Design review of a nanobody against a Friend leukemia integration 1 transcription factor-like protein

Target sequence, from the amniote Friend leukemia integration 1 transcription factor-like protein: MTYNSYMDEKNGPPPPNMTTNERRVIVPADPTLWTQEHVRQWLEWAIKEYGLMEIDTSFFQNMDGKELCKMNKDDFLRGTSLYNTEVLLSHLSYLRESK

Starting binder, a 126-residue nanobody: QVQLVESGGGLVQPGGSLRLSCAASGSTSSNSIMGWYRQAPGKQRELVAHILSGGRTNYADSVKGRFTISRDNAKNTVYLQMNSLKPEDTAVYYCNEKDLRKGNFSFGDRGPGNSWGQGTQVTVSS

Structure prediction before any mutation:
């Protein structure tokens, strides 16, 4: 099963919320508390939501939220482009401020 | 509640150029992604180019070297300069804005709400 099996942007808009059995992931509001699975789900969500390209998800695959939140910009750049890094860090910072 | 209005589409011959504009009105985010997507008849909508609030850009491989996205913060306007146009570039081009300060991943939010323009037709005909 692929990340975008419900029809990604390539295959048309997602179905209406009220008519689908969308999987909802309940994660801690504080990203430092995320498990490895939560981090993976966040990355997959962000890729789809923000249209990120050419991201090496394997770089993040064994990382939990504590490790993720310790990363600086240079750490992210080892796993992805400068563009993707700026997007991911911006959203992660927003989540941490909102918590 | 950002409103986006595209302009600048039209009919051009292969090898020609067009410049699309997207004027944004309403709230502005200091932390947003603006960009252009396109959809040809019978095909999926695809990303063309993104630009961040700070000016960093990203392009689909199919347009690299031919298209340039830029931003005029004073006019709240994003541009797409399209050079060396090909018949394959024929599509409706849509402006899009995503606010990086919205979107609550923790609760399975489908996203902060994308703002979309109405689209402008680009036709490259030989």
């Amino acid at each position: 099963m692929t990340y975008n099996s419900y029809m990604d942007e390539k295959n048309g808009p997602p179905p209406p919320n009220m008519t689908t059995n969308e999987r909802r992931v309940i994660v801690p509001a504080d990203p430092t508390l995320w498990t490895q699975e939560h981090v993976r789900q966040w990355l997959e969500w962000a890729i789809k939501e923000y249209g990120l390209m050419e991201i090496d998800t394997s770089f993040f695959q064994n990382m939990d939220g504590k490790e993720l939140c310790k990363m600086n910009k240079d750490d992210f750049l080892r796993g992805t482009s400068l563009y993707n890094t700026e997007v991911l860090l911006s959203h992660l910072s927003y989540l941490r401020e909102s918590k | 509640q950002v409103q986006l209005v595209e302009s600048g589409g039209g009919l051009v011959q292969p090898g020609g150029s067009l410049r699309l504009s997207c004027a944004a009105s309403g709230s502005t985010s200091s932390n947003s992604i603006m960009g252009w997507y396109r959809q040809a008849p019978g095909k999926q909508r695809e990303l063309v180019a993104h630009i961040l609030s700070g000016g960093r850009t990203n392009y689909a491989d199919s347009v690299k070297g031919r298209f340039t996205i830029s931003r005029d913060n004073a006019k709240n306007t994003v541009y797409l300069q399209m050079n060396s146009l090909k018949p394959e570039d024929t599509a409706v081009y849509y402006c899009n804005e995503k606010d990086l300060r919205k979107g609550n991943f923790s609760f399975g939010d489908r996203g902060p709400g994308n703002s979309w323009g109405q689209g402008t037709q680009v036709t490259v005909s030989s």

The site was largely helical and rich in aromatic residues. The binder's CDR1 and CDR2 met a patch around target Tyr50, Tyr83, Glu86 and Val87, while CDR3 reached target His91, Tyr94 and a cluster of Trp34, Trp42 and Trp45. Numbering runs sequentially along each chain and follows no antibody scheme.

All structures and binding effects here are computed estimates that would need confirming by experiment. Each candidate was made from, and compared with, the best design up to that point, called the parent sequence.

The first candidate carried N31S, R56T and R101A. Binder Asn31 had grazed target Ser90, and binder Arg101 had lain against target Tyr94 with a backbone hydrogen bond. Binder Arg56 had covered target Leu82 and Tyr83 and formed a salt bridge with Glu86, close to the like charge of Lys73. The candidate was predicted to bind about as well as the parent sequence and was not kept. Thr56 preserved the packing and hydrogen-bonded to target Glu86, perhaps trading the salt bridge for less repulsion. Ser31 and Ala101 touched the same partners, though the backbone bond was lost.

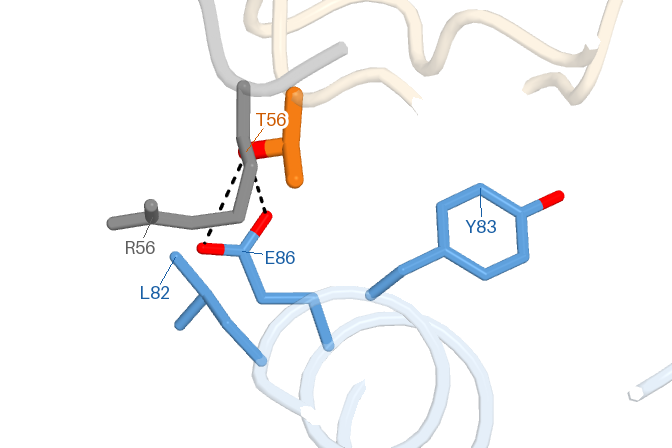
R56T beside target Leu82, Tyr83 and Glu86, with the old side chain in gray, the new one in orange and target residues in blue. Here and below, any dashes link polar atoms that lie close in one sampled model; the description keeps to bonds found in a majority of the models.

Next came L52F, N58G and F105L. In CDR2, Leu52 had rested on target Tyr83, Glu86 and Val87, and Asn58 on target Tyr83. In CDR3, Phe105 had sat among the target's three tryptophans. The edits were expected to make the binder far less potent. No reliable pose emerged, so crowding by Phe52 and lost aromatic contact at binder position 105 were only possible explanations.

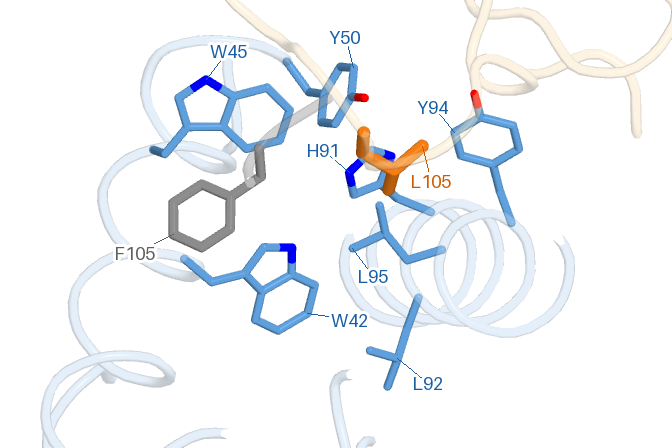
F105L laid onto the parent's pose, near target Trp42, Trp45, His91 and Leu95.

L100R and K102Q both altered CDR3. Binder Leu100 had leaned on target Tyr50 and made a backbone hydrogen bond to target His91, while binder Lys102 had only brushed those residues. The computed effect on binding was strongly unfavorable. The complex could not be placed with confidence, although a charged arginine might have been a poor substitute for leucine against an aromatic ring.

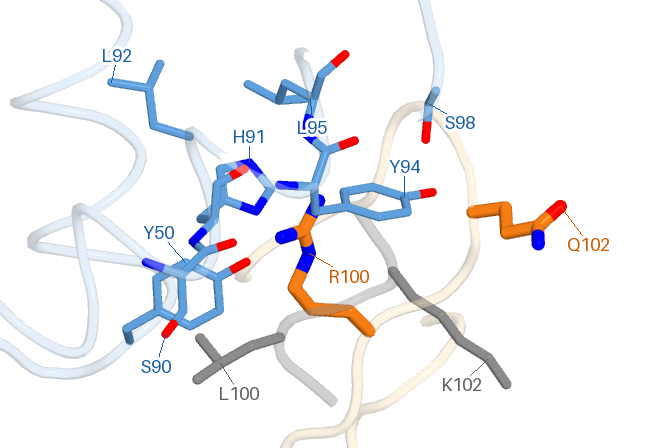
L100R and K102Q laid onto the parent's pose, near target Tyr50, Ser90, His91 and Tyr94.

Another candidate paired I33L with T57E. Ile33 in CDR1 had contacted target Tyr50 and Val87, and Thr57 in CDR2 had just reached target Tyr83. In the model, the pair strongly disfavored binding. Without a dependable pose, the altered branching of leucine could not be separated from the new charge as a cause.

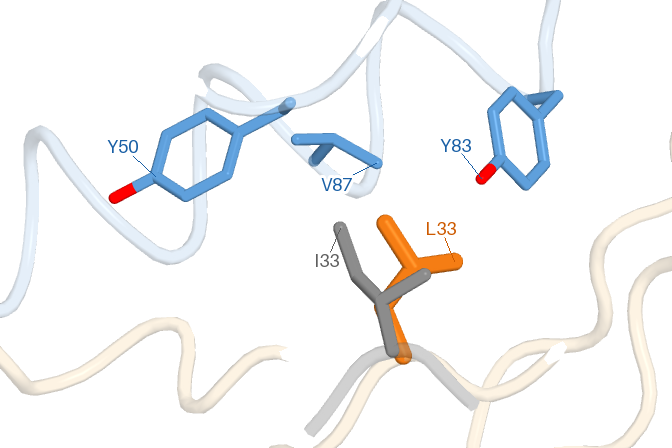
I33L with target Tyr50, Tyr83 and Val87.

I33W, R101D and G103S changed the same isoleucine, the binder arginine on target Tyr94, and a CDR3 glycine that had skimmed target His91 and Tyr94. Relative to the parent sequence, this candidate was predicted to bind far worse. Its placement was also uncertain. Tryptophan may have been too bulky beside target Tyr50 and Val87, but there were no contacts to confirm this.

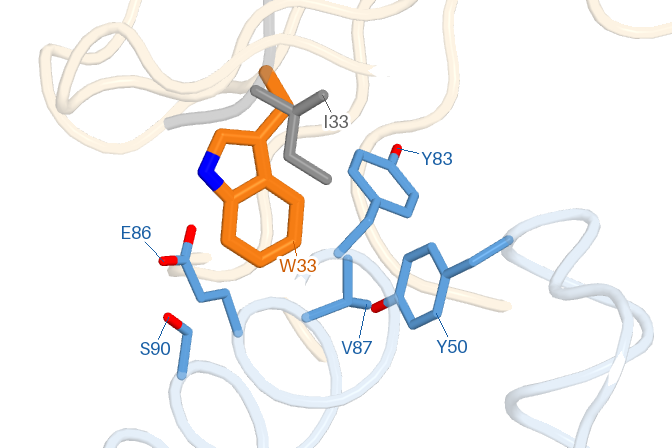
I33W with target Tyr50, Tyr83, Glu86, Val87 and Ser90.

R56T and G103S were then combined with L100I. Binder Arg56 had paired with target Glu86, binder Leu100 had met target Tyr50 and His91, and binder Gly103 had made only glancing contact. The edits were expected to make the binder more potent, and all three entered the parent sequence. Thr56 again hydrogen-bonded to target Glu86. Ile100 lay against target Tyr50, Ser90 and His91, with a backbone hydrogen bond to that tyrosine, while Ser103 remained peripheral. The pose shifted, bringing binder Lys98 onto target Glu49 and binder Lys102 onto target Trp45 and Glu49, at the cost of backbone bonds from binder Arg101 and Ser106. A better-seated CDR3 was a plausible reason, though no single edit could be credited.

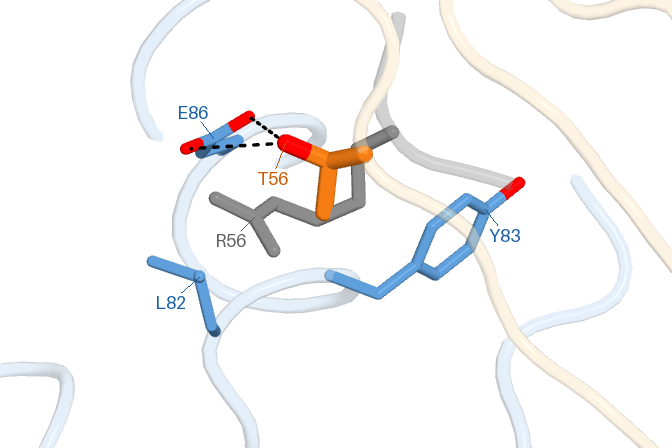
R56T with target Leu82, Tyr83 and Glu86.

N58E and N104R were tried on this new parent sequence. Binder Asn58 had rested on target Tyr83, and Asn104 in CDR3 had lacked a steady partner. The predicted effect on binding was unfavorable. Glu58 stayed on target Tyr83 and Arg104 reached target Tyr94, but binder Lys102 lost both target Trp45 and its salt bridge to target Glu49. That loss may have outweighed a new salt bridge between binder Arg101 and target Glu97.

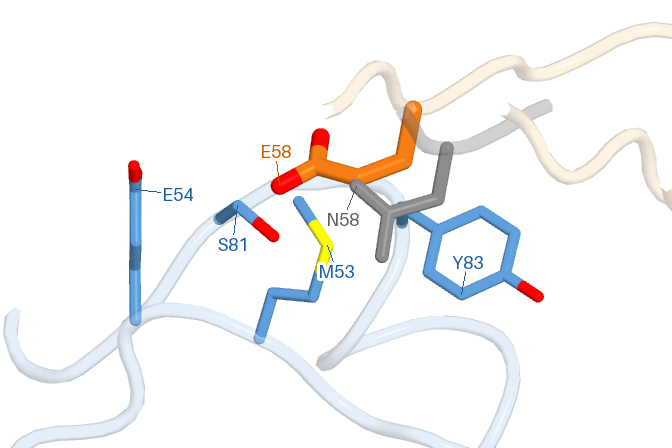
N58E with target Met53, Glu54, Ser81 and Tyr83.

The following candidate joined N104R, at the same unengaged position, to R101A, which shortened the binder residue lying on target Tyr94. Together they disfavored binding in the model. Ala101 kept that contact and added a backbone hydrogen bond, while Arg104 only grazed target Tyr94 and Ser98. Binder Lys102 again left target Trp45 and Glu49. Because both candidates with Arg104 showed this, the arginine may have displaced the loop, though it was never tested alone.

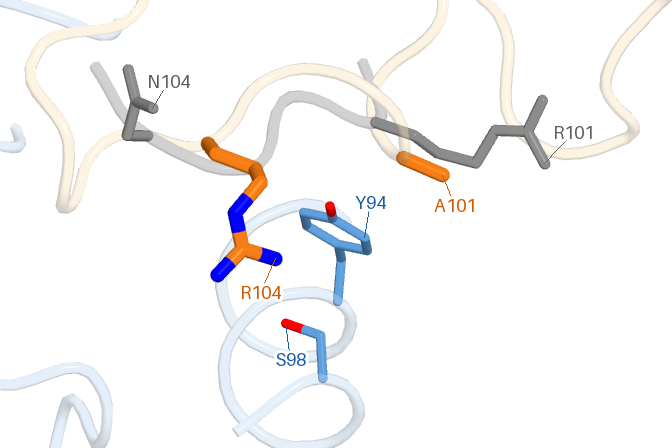
R101A and N104R with target Tyr94 and Ser98.

H50Y and S106W introduced larger aromatic side chains. His50 in CDR2 had touched target Gly51 and hydrogen-bonded to target Tyr83, and Ser106 in CDR3 had lain against target Arg24. Relative to the parent sequence, the pair was predicted to bind worse. The binder's new tyrosine still met target Tyr83 but lost the hydrogen bond and the glycine contact, and Trp106 moved to target Leu95. Either ring may have been too large for the earlier arrangement.

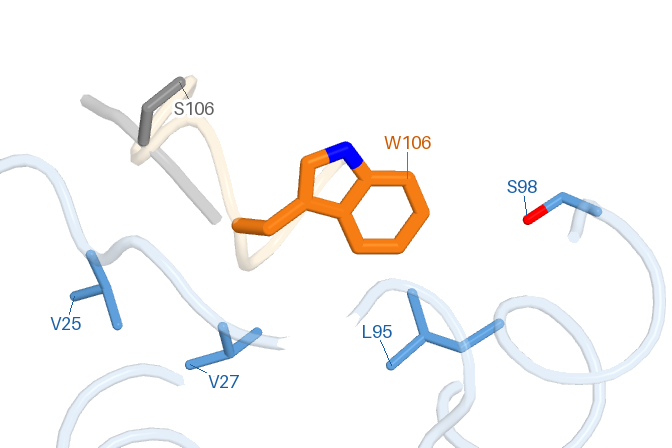
S106W near target Val25, Val27, Leu95 and Ser98, with the parent laid onto the new pose.

H50L, T56W and N114E came next. Binder His50 and Thr56 had hydrogen-bonded to target Tyr83 and Glu86, respectively, whereas Asn114 in CDR3 had made no steady contact. The edits were expected to leave the binder far less potent. Leu50 kept the packing without the hydrogen bond, Trp56 touched only target Glu86, and Glu114 stayed free. Losing both polar contacts, along with binder Lys102's salt bridge, probably contributed.

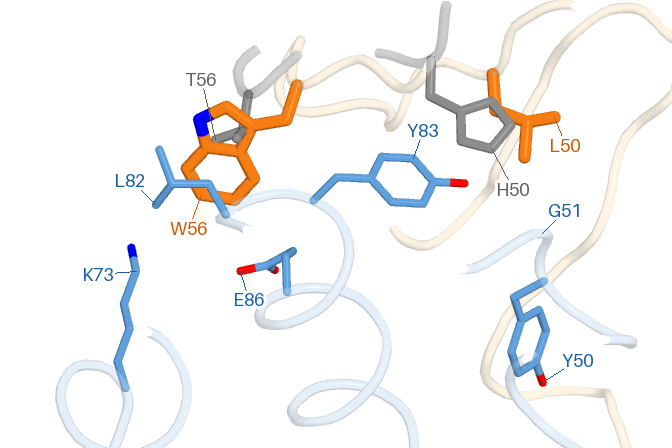
T56W and H50L with target Gly51, Lys73, Leu82, Tyr83 and Glu86.

I33K and R101Q replaced the binder residues that had touched target Tyr50 and Val87, and target Tyr94, respectively. The computed effect on binding was strongly unfavorable. Lys33 kept target Tyr50 but lost target Val87, and Gln101 added hydrogen bonds to target Ser90 and Tyr94. Binder Lys98 took over from Lys102 in the salt bridge to target Glu49. Placing a charge in a hydrophobic contact may have cost more than the new bonds returned.

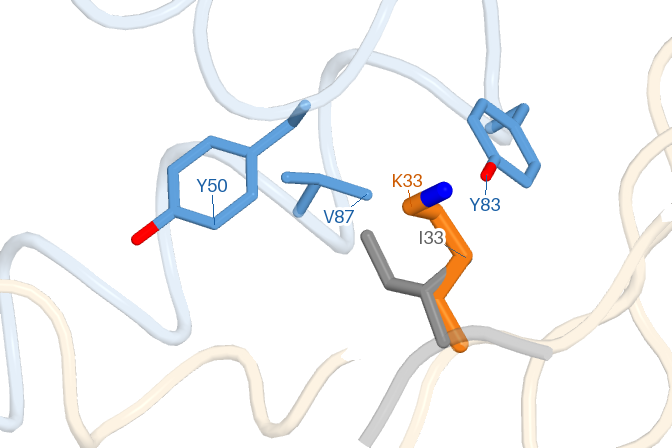
I33K with target Tyr50, Tyr83 and Val87.

I33L returned alongside S106P, at binder positions that had contacted target Tyr50 and Val87, and target Arg24. The modelled pair disfavored binding. Leu33 exchanged target Val87 for Tyr83, Pro106 scarcely reached target Trp45, and binder Lys102 lost its salt bridge. Leucine's shape may have fitted less well, and proline may have restricted the CDR3 backbone.

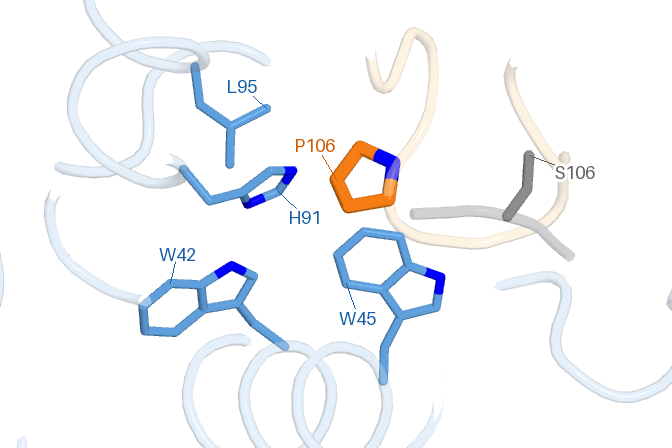
S106P near target Trp42, Trp45, His91 and Leu95, with the parent laid onto the new pose.

A further candidate carried T57V and F105V. Binder Thr57 had brushed target Tyr83, while binder Phe105 had nestled among target Val25, Val27, Trp34, Trp42 and Trp45. It was predicted to bind worse than the parent sequence. Val57 behaved much like threonine, but Val105 left the cluster and only grazed target Ala29. Valine was probably too small for that hydrophobic pocket, although the edits were not tested separately.

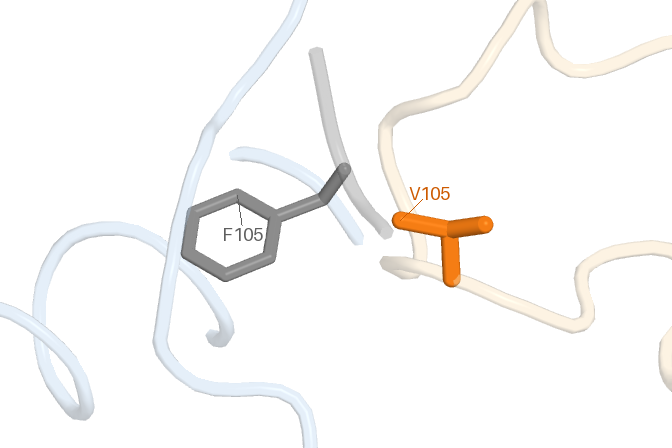
F105V, with the parent laid onto the new pose.

S106G, D109S and N114D all lay in CDR3. Binder Ser106 and Asp109 had touched target Arg24, the aspartate through a salt bridge, and binder Asn114 had been unengaged. The binder was expected to remain about equally potent, and the parent sequence stood. Gly106 and Ser109 made only faint contacts, and Asp114 approached the like charge of target Glu49. A new salt bridge from binder Lys64 to target Glu54 may have offset the lost one.

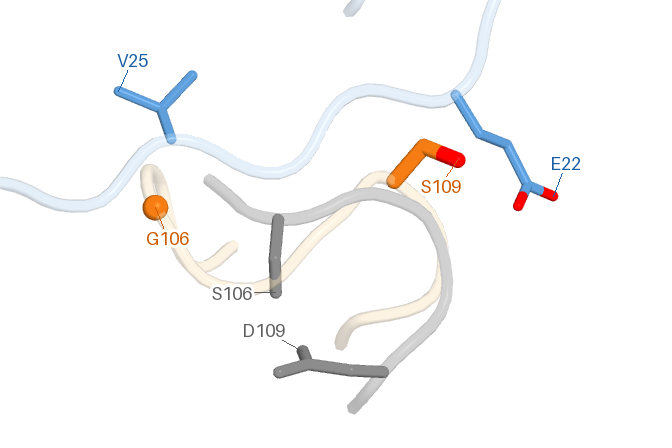
S106G and D109S near target Glu22 and Val25, with the parent laid onto the new pose.

I33R and S103D added two charges. Binder Ile33 had spanned target Tyr50 and Val87, and binder Ser103 had skimmed target Tyr94 and Leu95. The predicted effect on binding was unfavorable. Arg33 gave up the packing for a hydrogen bond to the backbone of target Tyr50. Asp103 met target Trp45 and hydrogen-bonded to target Tyr50, but sat near target Glu49. Lost hydrophobic contact and charge repulsion were both plausible causes.

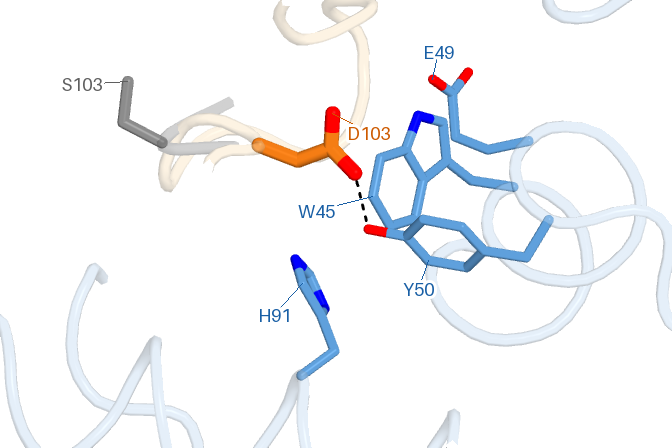
S103D near target Trp45, Glu49, Tyr50 and His91, with the parent laid onto the new pose.

I33L was also combined with T57A and S103I. Binder Ile33 had held target Tyr50 and Val87, while the other two residues had only lightly touched the target. These edits strongly disfavored binding in the model. Leu33 again traded target Val87 for Tyr83, Ala57 remained marginal, and Ile103 settled on target Tyr94. Binder His50 slipped off target Gly51. The recurring loss of target Val87 suggested that isoleucine's branching mattered, though the contacts did not explain the size of the drop.

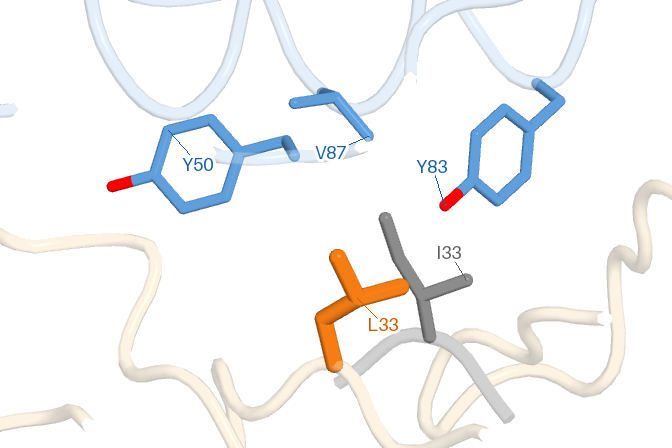
I33L with target Tyr50, Tyr83 and Val87.

N58E and N114D made two binder asparagines acidic, the first of which had rested on target Tyr83 while the second had no steady partner. Relative to the parent sequence, this candidate was predicted to bind better, and both edits were kept. Glu58 stayed on target Tyr83 despite the nearby charge of target Glu54, and Asp114 made no steady contact. As the pose shifted, binder Ser106 regained its backbone hydrogen bond with target Val27, while binder Lys98 left target Glu49 and binder Phe107 left target Trp45. The edited residues' own contacts did not explain the gain, which may have been indirect.

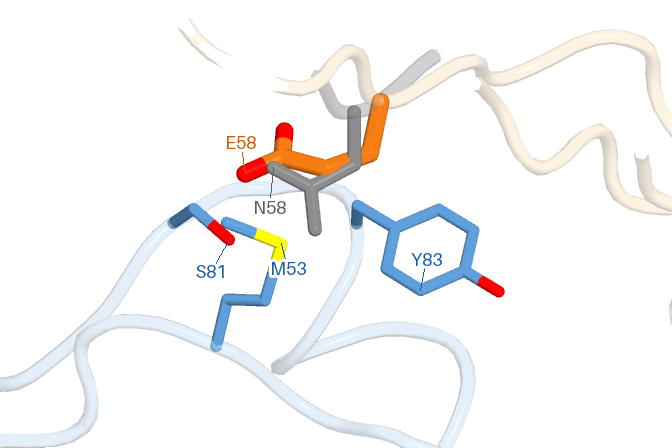
N58E with target Met53, Ser81 and Tyr83.

The best design overall therefore carried R56T, N58E, L100I, G103S and N114D. It had a confidently modelled interface and was predicted to bind far better than the starting nanobody.

Final sequence: QVQLVESGGGLVQPGGSLRLSCAASGSTSSNSIMGWYRQAPGKQRELVAHILSGGTTEYADSVKGRFTISRDNAKNTVYLQMNSLKPEDTAVYYCNEKDIRKSNFSFGDRGPGDSWGQGTQVTVSS

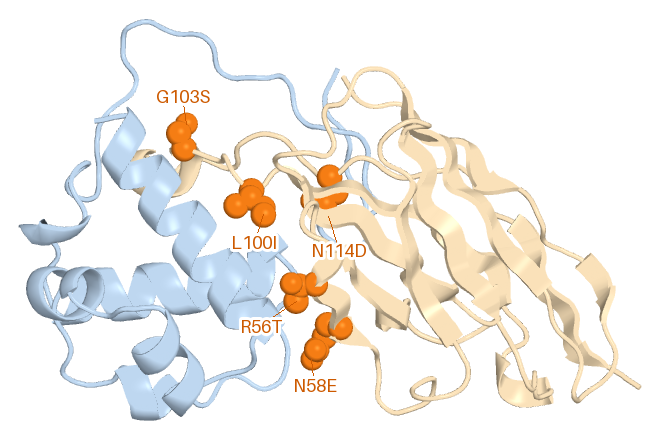
The whole final complex, with the target in pale blue, the binder in pale orange and side chains that differ from the start as orange spheres.

Since every candidate carried several edits, the preferences at single positions remained inferences. Around target Tyr50, Tyr83, Glu86 and Val87, the predictions favored moderately sized binder side chains: Ile33 and Leu52 for hydrophobic contact, and His50 and Thr56 for packing combined with hydrogen bonds. In CDR3, they favored an aliphatic Ile100 against target Ser90 and His91, a positive Lys102 reaching target Trp45 and Glu49, and an aromatic Phe105 in the tryptophan cluster. In the best design, the backbone of binder Ser106 also paired with target Ile26 and Val27.

The predictions ran against every candidate that replaced binder Ile33, even with leucine, and against those with large new rings at binder positions 50, 52 or 56, a smaller residue at 105, arginine at 100 or 104, or tryptophan or proline at 106. Above all, they favored keeping CDR3 seated, since new contacts elsewhere never compensated in candidates that pulled binder Lys102 away from target Trp45 or Glu49.